# Mutations in a minibinder against a glucose-specific EIIA domain

The target was the PTS EIIA type-1 domain of the PTS system glucose-specific EIIA component from Borreliella burgdorferi.

Target sequence: DEAFAEKIVGDGIAILPTSNELLAPCDGKIGKIFKTNHAFSLETKEGVEIFVHFGINTLNLNGKGFTRVAEEGINVKQGEVIIRLDLEYLKEHSESVITPVVIAN

Starting binder sequence: MSEEELEKLERALEQLKRFFERNGVHNIAAPVFELNGRFRAMVYDKEEGEFREFELELKDDGELYIEELES

Computed backbone of the complex, before any changes:
């Protein structure tokens, strides 16, 4: 009965991608790109560590549907492509394409 | 939204934060989203180097029930 929007319960966000590109949410330095290419981290110049996790249960796809575009350790601008997505495939084979964005520190 | 509902949500956020702290998760922000009619939260566990997921249910009395989901 109670409404729980992602904005109400916490100050993190989740997004629903509509394109075949997973982008940098802001300027920063790429820290980690997970081996299966479904998630990456970015550190802002202010020291904020952001983790972007594409989809739900997408680790189990073992990299299928993901193509790494950026490299760990590079500086990127907001909107720069980090990982390319086969969104049609990912919509079919994941539990969801909802993409949590976690602020780790 | 009524004043009572806002207080209930505020308490729920405090309960969630304390739950994460007890379980070694110190993320500043943990997104909560709805999937298949249920609420989910995802955090990053820096010690284990992995994401962890939880299912949430906020009861009418303001008590938040939390269950960790397997990876």
């Amino acid at each position: 009965d109670e409404a729980f929007a992602e904005k109400i319960v916490g100050d993190g966000i989740a997004i629903l991608p509509t394109s075949n590109e997973l982008l940098a949410p802001c300027d920063g330095k790429i820290g980690k790109i997970f081996k299966t290419n479904h998630a990456f981290s970015l550190e802002t110049k202010e020291g904020v560590e952001i983790f972007v996790h594409f989809g739900i249960n997408t680790l189990n796809l073992n990299g299928k549907g993901f193509t790494r575009v950026a490299e760990e350790g590079i500086n990127v601008k907001q909107g720069e492509v980090i990982i390319r997505l086969d969104l049609e495939y990912l919509k079919e084979h994941s539990e969801s394409v909802i993409t949590p964005v976690v602020i780790a520190n | 939204m009524s004043e009572e509902e806002l207080e209930k949500l505020e308490r729920a956020l405090e309960q969630l934060k304390r739950f994460f702290e007890r379980n070694g998760v110190h993320n500043i922000a943990a997104p909560v989203f709805e999937l298949n009619g249920r609420f989910r939260a995802m955090v990053y566990d820096k010690e284990e180097g992995e994401f962890r997921e939880f299912e949430l249910e906020l009861k009418d009395d303001g008590e938040l029930y939390i269950e960790e989901l397997e990876s």

All structures and outcomes here were computed predictions, untested by experiment.

## L35H

L35H was predicted to bind worse than the starting design, the initial baseline. Leu35, on the binder's first strand, had rested against target Ile56, Glu95 and Ser96. The mutant could not be placed reliably, so a preference for nonpolar side chains here was only an inference.

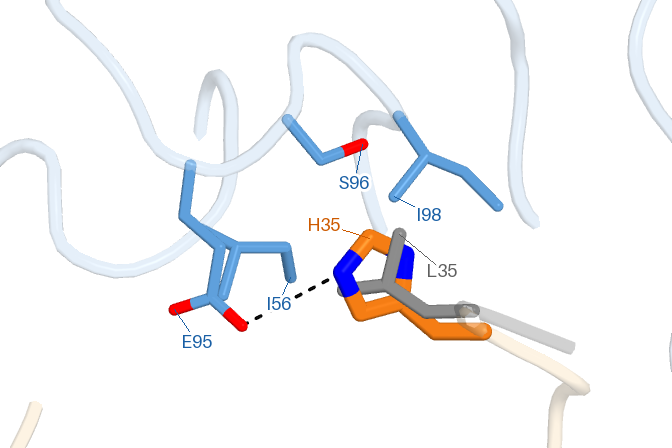
L35H beside target Ile56, Glu95, Ser96 and Ile98, with the old side chain in gray, the new one in orange and target residues in blue. Dashes in these pictures mark polar contacts in a single prediction; the description keeps to bonds found in a majority of the models.

## M42L

M42L underperformed the baseline in silico. Met42, on the binder's second strand, had contacted target His53 and Pro100, and the mutant had no dependable binding position. Shorter, branched leucine may have lacked the reach to meet both rings.

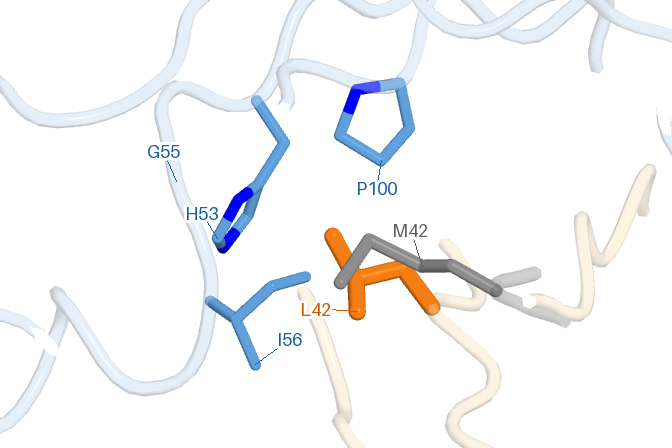
M42L with target His53, Gly55, Ile56 and Pro100.

## P31I

P31I gave a predicted loss. Binder Pro31, on the first strand, had fitted against target Gly12, Ile13, Pro100, Val101 and Val102. Isoleucine perhaps disturbed that fit, but the mutant's placement was too uncertain to tell.

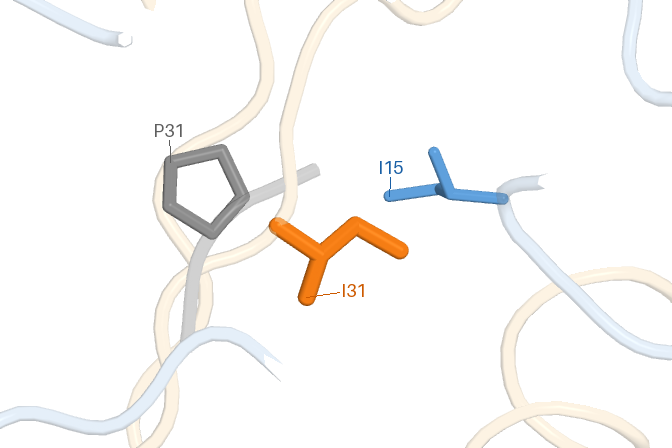
P31I near target Ile15, with the old binder superimposed on the new pose.

## E70P

A slight predicted gain made E70P the new baseline. Neither residue at this binder loop position touched the target consistently. Elsewhere, binder Val32 gained a backbone hydrogen bond with target Val9, and binder Lys46 met target Ala104, suggesting an indirect effect.

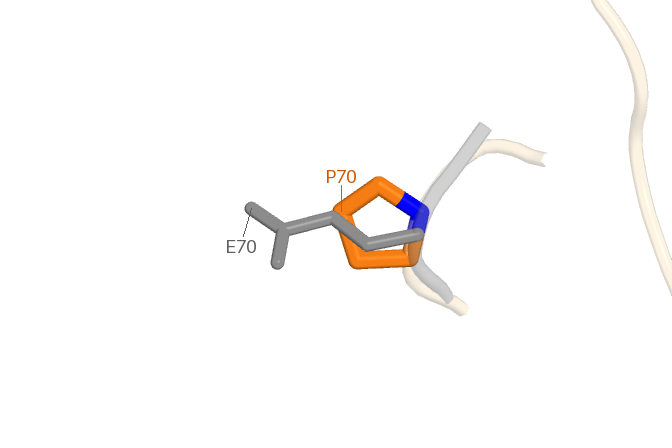
E70P, with no target residue near enough to be drawn.

## P31I+Y44M

P31I+Y44M was predicted to bind far better and became the baseline. Binder Ile31 kept proline's contacts with target Gly12 and Pro100 and exchanged the others for Ile8, Gly10 and Asp11. On the second strand, binder Met44 retained tyrosine's contact with target Phe51 but not with Phe34.

Binder Met1 and Leu9 also reached target Lys7, and binder Glu10 reached target Val9, while binder Asn27 and Ile28 lost contacts with the target strand from Val102 to Ala104. Since P31I alone had been unfavorable, flexible methionine may have let the binder settle in a position that suited isoleucine. Y44M was never tested alone, however, and Pro70 was now present too.

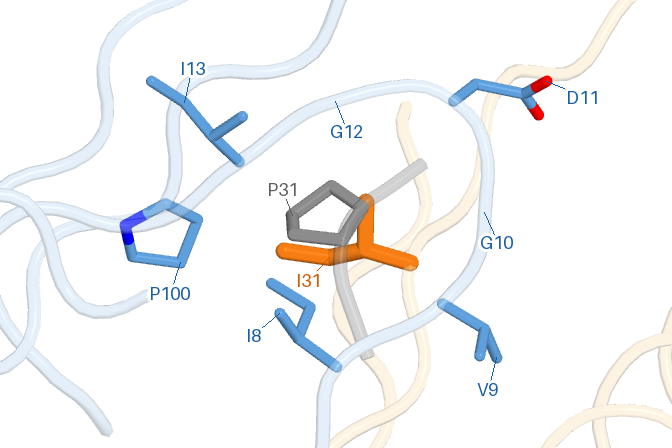
P31I in the double mutant, with target Ile8 through Ile13 and Pro100.

## A30Y

A30Y caused a large predicted loss. The backbone of binder Ala30, on the first strand, had hydrogen-bonded to target Asp11. No reliable complex emerged for the mutant, possibly because a bulky ring prevented the close approach that backbone pairing requires.

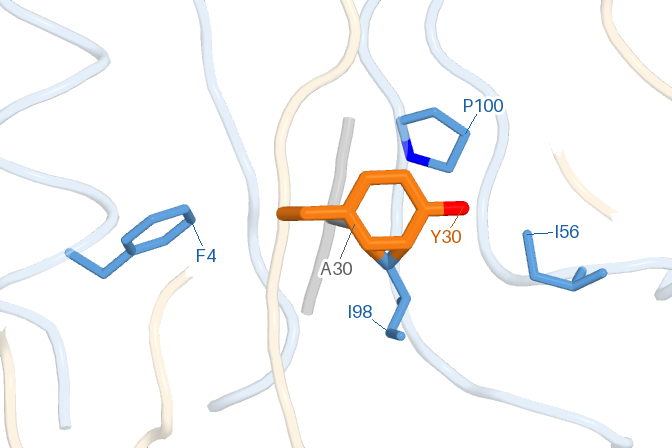
A30Y with target Phe4, Ile56, Ile98 and Pro100, the old binder overlaid on the new pose.

## G49M

G49M performed about the same as the baseline in silico and was not kept. On the binder's third strand, Met49 preserved glycine's backbone hydrogen bond to target Lys32 and added packing against target Lys32 and Phe51. The extra contact brought no evident benefit in this background.

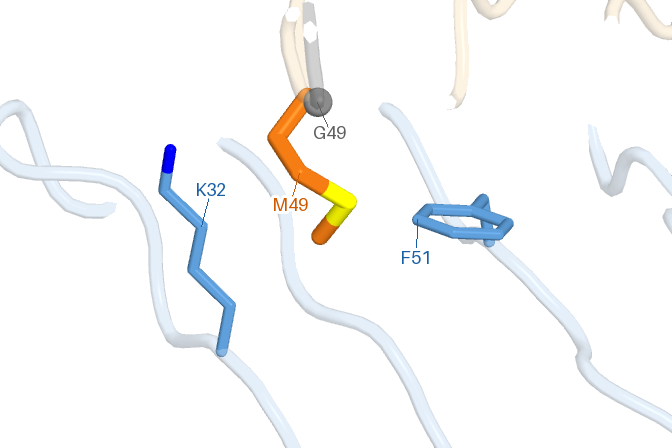
G49M with target Lys32 and Phe51.

## I31W

The I31W mutant was predicted to bind far worse. Binder Trp31 kept most of isoleucine's partners, traded target Gly12 for Val102 and hydrogen-bonded to the backbone of target Asp11. Although other contacts formed, binder Leu9, Glu10 and Ala29 lost theirs with target Lys7, Val9 and Ala104, respectively. The large indole probably shifted the binder from a better fit.

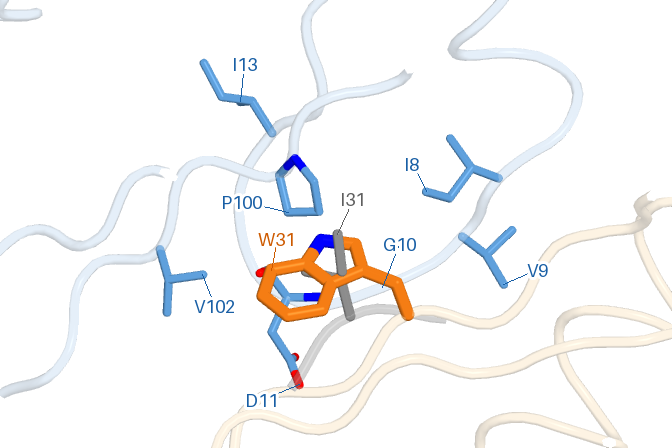
I31W among target Ile8 through Asp11, Ile13, Pro100 and Val102.

## I28T+F39Y+G49M

I28T+F39Y+G49M outperformed the baseline in silico and replaced it. Binder Thr28, on the first strand, grazed target Asp11, where isoleucine had made no lasting contact. Binder position 39, on the second strand, had no steady partner before or after. Binder Met49 lay against target Phe51 but lacked glycine's hydrogen bond to target Lys32. No single mutation could be credited from this comparison.

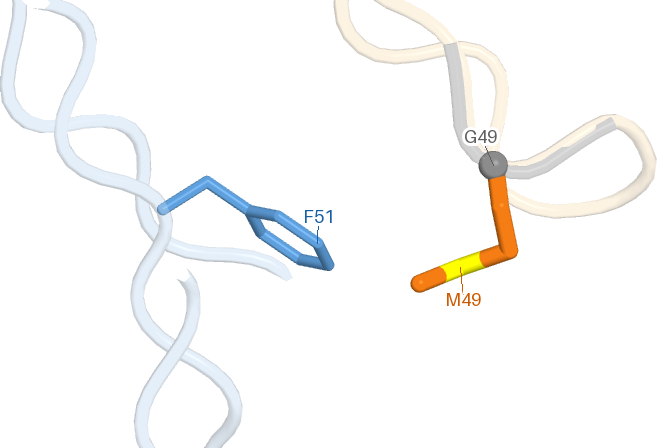
G49M in the triple mutant, beside target Phe51.

## T28N+K46R

T28N+K46R brought a predicted loss. Binder Asn28 brushed target Asp11 as threonine had. In a binder loop, Arg46 retained the salt bridge with target Glu49 and the contact with Ala104, but exchanged packing on target Phe51 for a hydrogen bond to the Asn105 backbone. Among other shifts, binder Glu5 and Glu34 lost their salt bridges with target Lys7. These losses may have outweighed the new contacts, though either mutation could have been responsible.

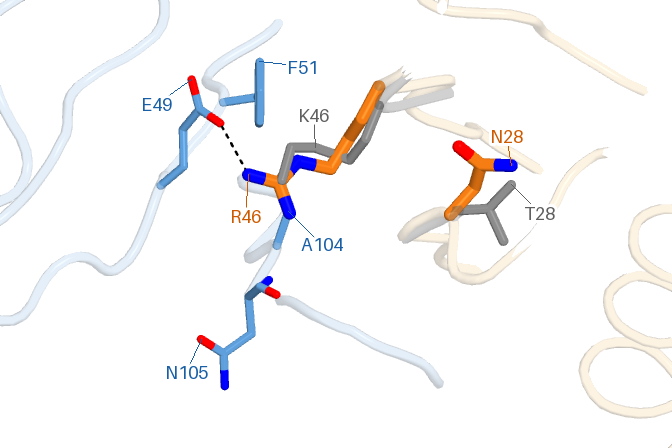
K46R and T28N, with target Glu49, Phe51, Ala104 and Asn105.

## I31V+M44Y+R52Y

I31V+M44Y+R52Y underperformed by a wide margin in silico. Binder Val31 touched target Val102 instead of Pro100, and binder position 52, on the third strand, remained without a steady partner. Binder Tyr44 contacted target Phe51 and Ala104 and hydrogen-bonded to target Glu49, which lost its salt bridge with binder Lys46. Tyrosine may have competed for that carboxylate, but its effect was not isolated.

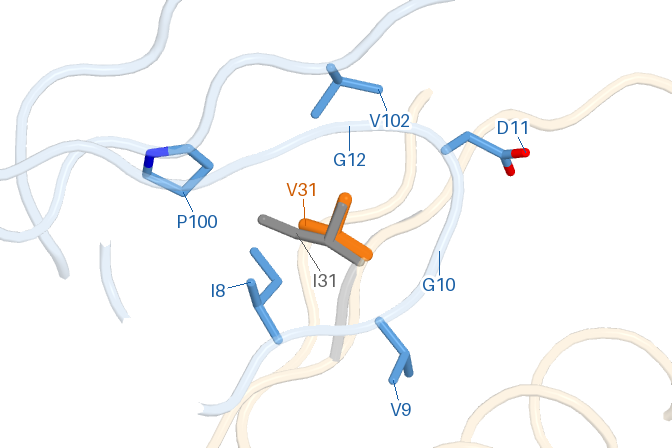
I31V in the triple mutant, with target Ile8 through Gly12, Pro100 and Val102.

## L9M

L9M was predicted to bind slightly better and was carried forward. On the binder's first helix, leucine and methionine both lay against target Lys7 and Val9, so the contacts did not explain the difference.

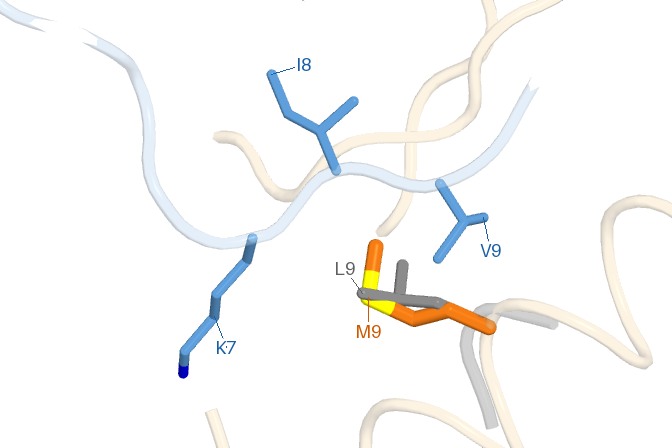
L9M with target Lys7, Ile8 and Val9.

## M1Q+V32Y

A large predicted loss followed M1Q+V32Y. At the binder's N-terminus, Gln1 gave up methionine's contact with target Lys7. Binder Tyr32, on the first strand, kept the backbone hydrogen bond with target Val9 and added packing against it, while binder Ile31 traded target Gly10 for Val102. Lost packing at the terminus, crowding by the ring, or both could have contributed.

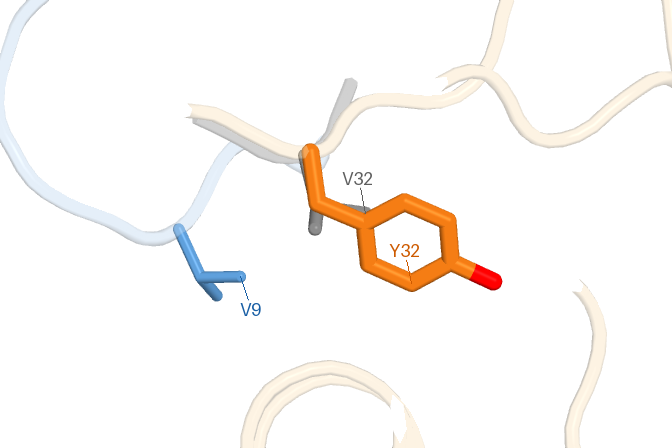
V32Y in the double mutant, beside target Val9.

## M49G

The reversion M49G was predicted to bind worse. Binder Gly49 regained the backbone hydrogen bond to target Lys32 but no longer covered target Phe51, and some distant contacts with target Lys7 and Ile8 disappeared. Methionine thus helped in this baseline despite being neutral earlier, suggesting that its value depended on the surrounding sequence.

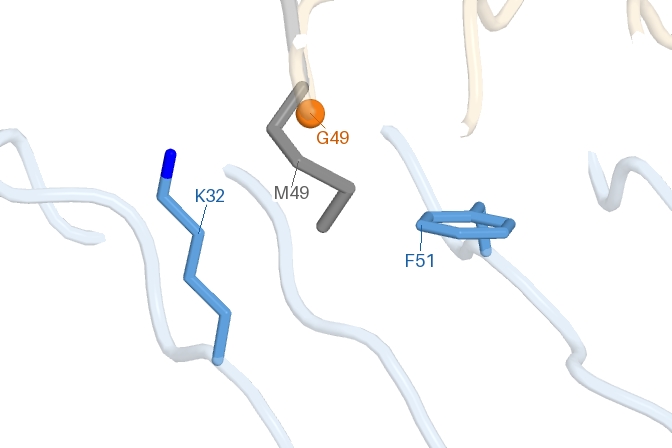
M49G with target Lys32 and Phe51.

## E53Q

E53Q produced a predicted gain and became the baseline. Binder Glu53, on the third strand, had hydrogen-bonded to the backbone of target Asn57, whereas Gln53 only skimmed target Ile56. The backbone of binder Ser71 now bonded to target His53 and Asn57, and binder Val32 packed against target Val9. Removing the charge may have allowed the binder's C-terminus to settle on the target.

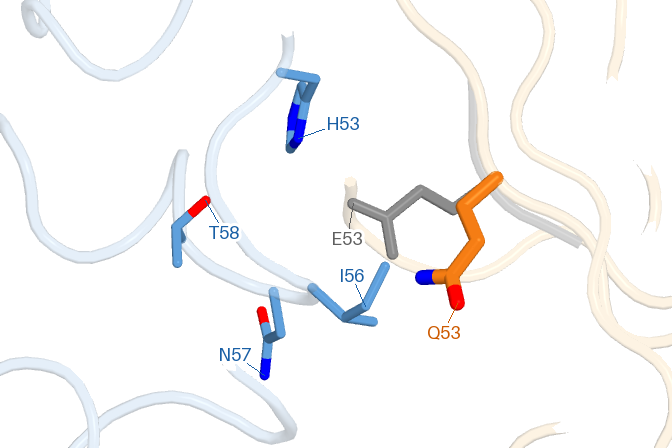
E53Q with target His53, Ile56, Asn57 and Thr58.

## K17Y

K17Y left predicted binding essentially unchanged and was not adopted. On the binder's first helix, a salt bridge to target Asp11 gave way to a tyrosine hydrogen bond, and binder Ala30 lost a backbone hydrogen bond to the same aspartate. The new arrangement apparently served about as well.

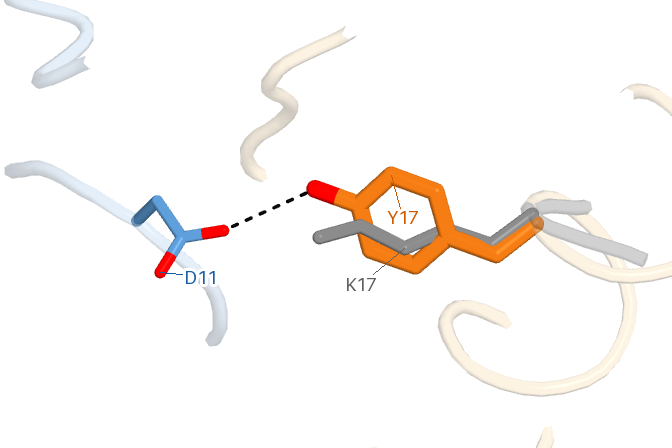
K17Y beside target Asp11.

## L6R

L6R roughly matched the baseline in silico and was set aside. Binder Leu6, on the first helix, had only grazed target Val9, and arginine made fuller contact. A nonpolar valine offered its charge no partner, which may have limited any benefit.

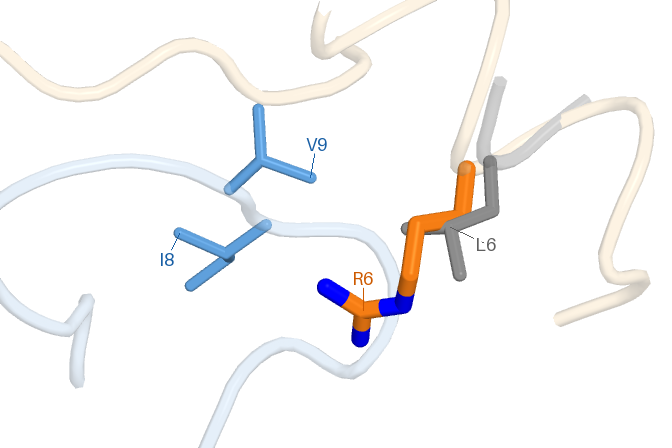
L6R with target Ile8 and Val9.

## The final design and the target's preferences

The best design combined L9M+I28T+P31I+F39Y+Y44M+G49M+E53Q+E70P. It was predicted to bind far better than the starting design, with a confidently modelled interface.

Final binder sequence: MSEEELEKMERALEQLKRFFERNGVHNTAAIVFELNGRYRAMVMDKEEMEFRQFELELKDDGELYIEELPS

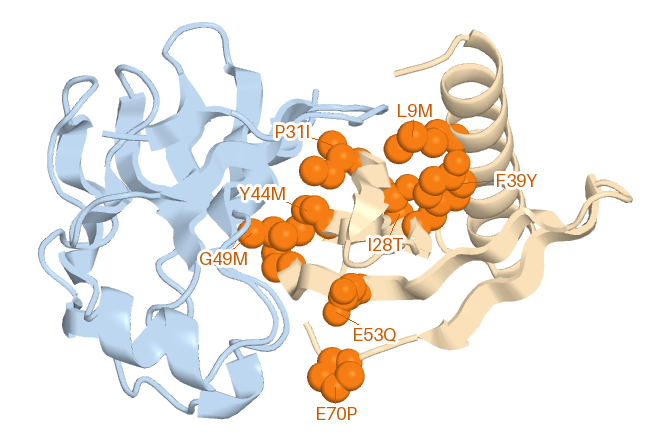
The final complex, with the target in pale blue, the binder in pale orange and side chains that differ from the start as orange spheres.

The predictions favored a close fit along the target loop from Lys7 to Asp11. Binder Ala30 and Val32, both compact, paired with its backbone, while the medium-sized aliphatic Ile31 spanned the loop and target Pro100. Nonpolar binder Met1, Met9 and Leu13 together covered target Lys7 and Val9.

The favored binder sheet was largely hydrophobic where it met the target. Binder Phe33 and Leu35 lay on target Ile56, and flexible methionines reached target His53 and Pro100 from position 42 and target Phe51 from positions 44 and 49. The binder's own Phe51 contacted target Phe34, Ala39, Phe51 and His53. Salt bridges joined binder Glu5 and Glu34 to target Lys7, and binder Lys17, Arg40 and Lys46 to target Asp11, Glu95 and Glu49, respectively. Neutral glutamine was preferred to glutamate at binder position 53.

The predictions disfavored large aromatics at binder positions 30 and 31, histidine at 35, leucine at 42 and a return to glycine at 49. Ile31 appeared in a gain only alongside Met44, which argued for keeping the pair together. T28N+K46R, I31V+M44Y+R52Y and M1Q+V32Y were disfavored as combinations, with their individual effects unresolved.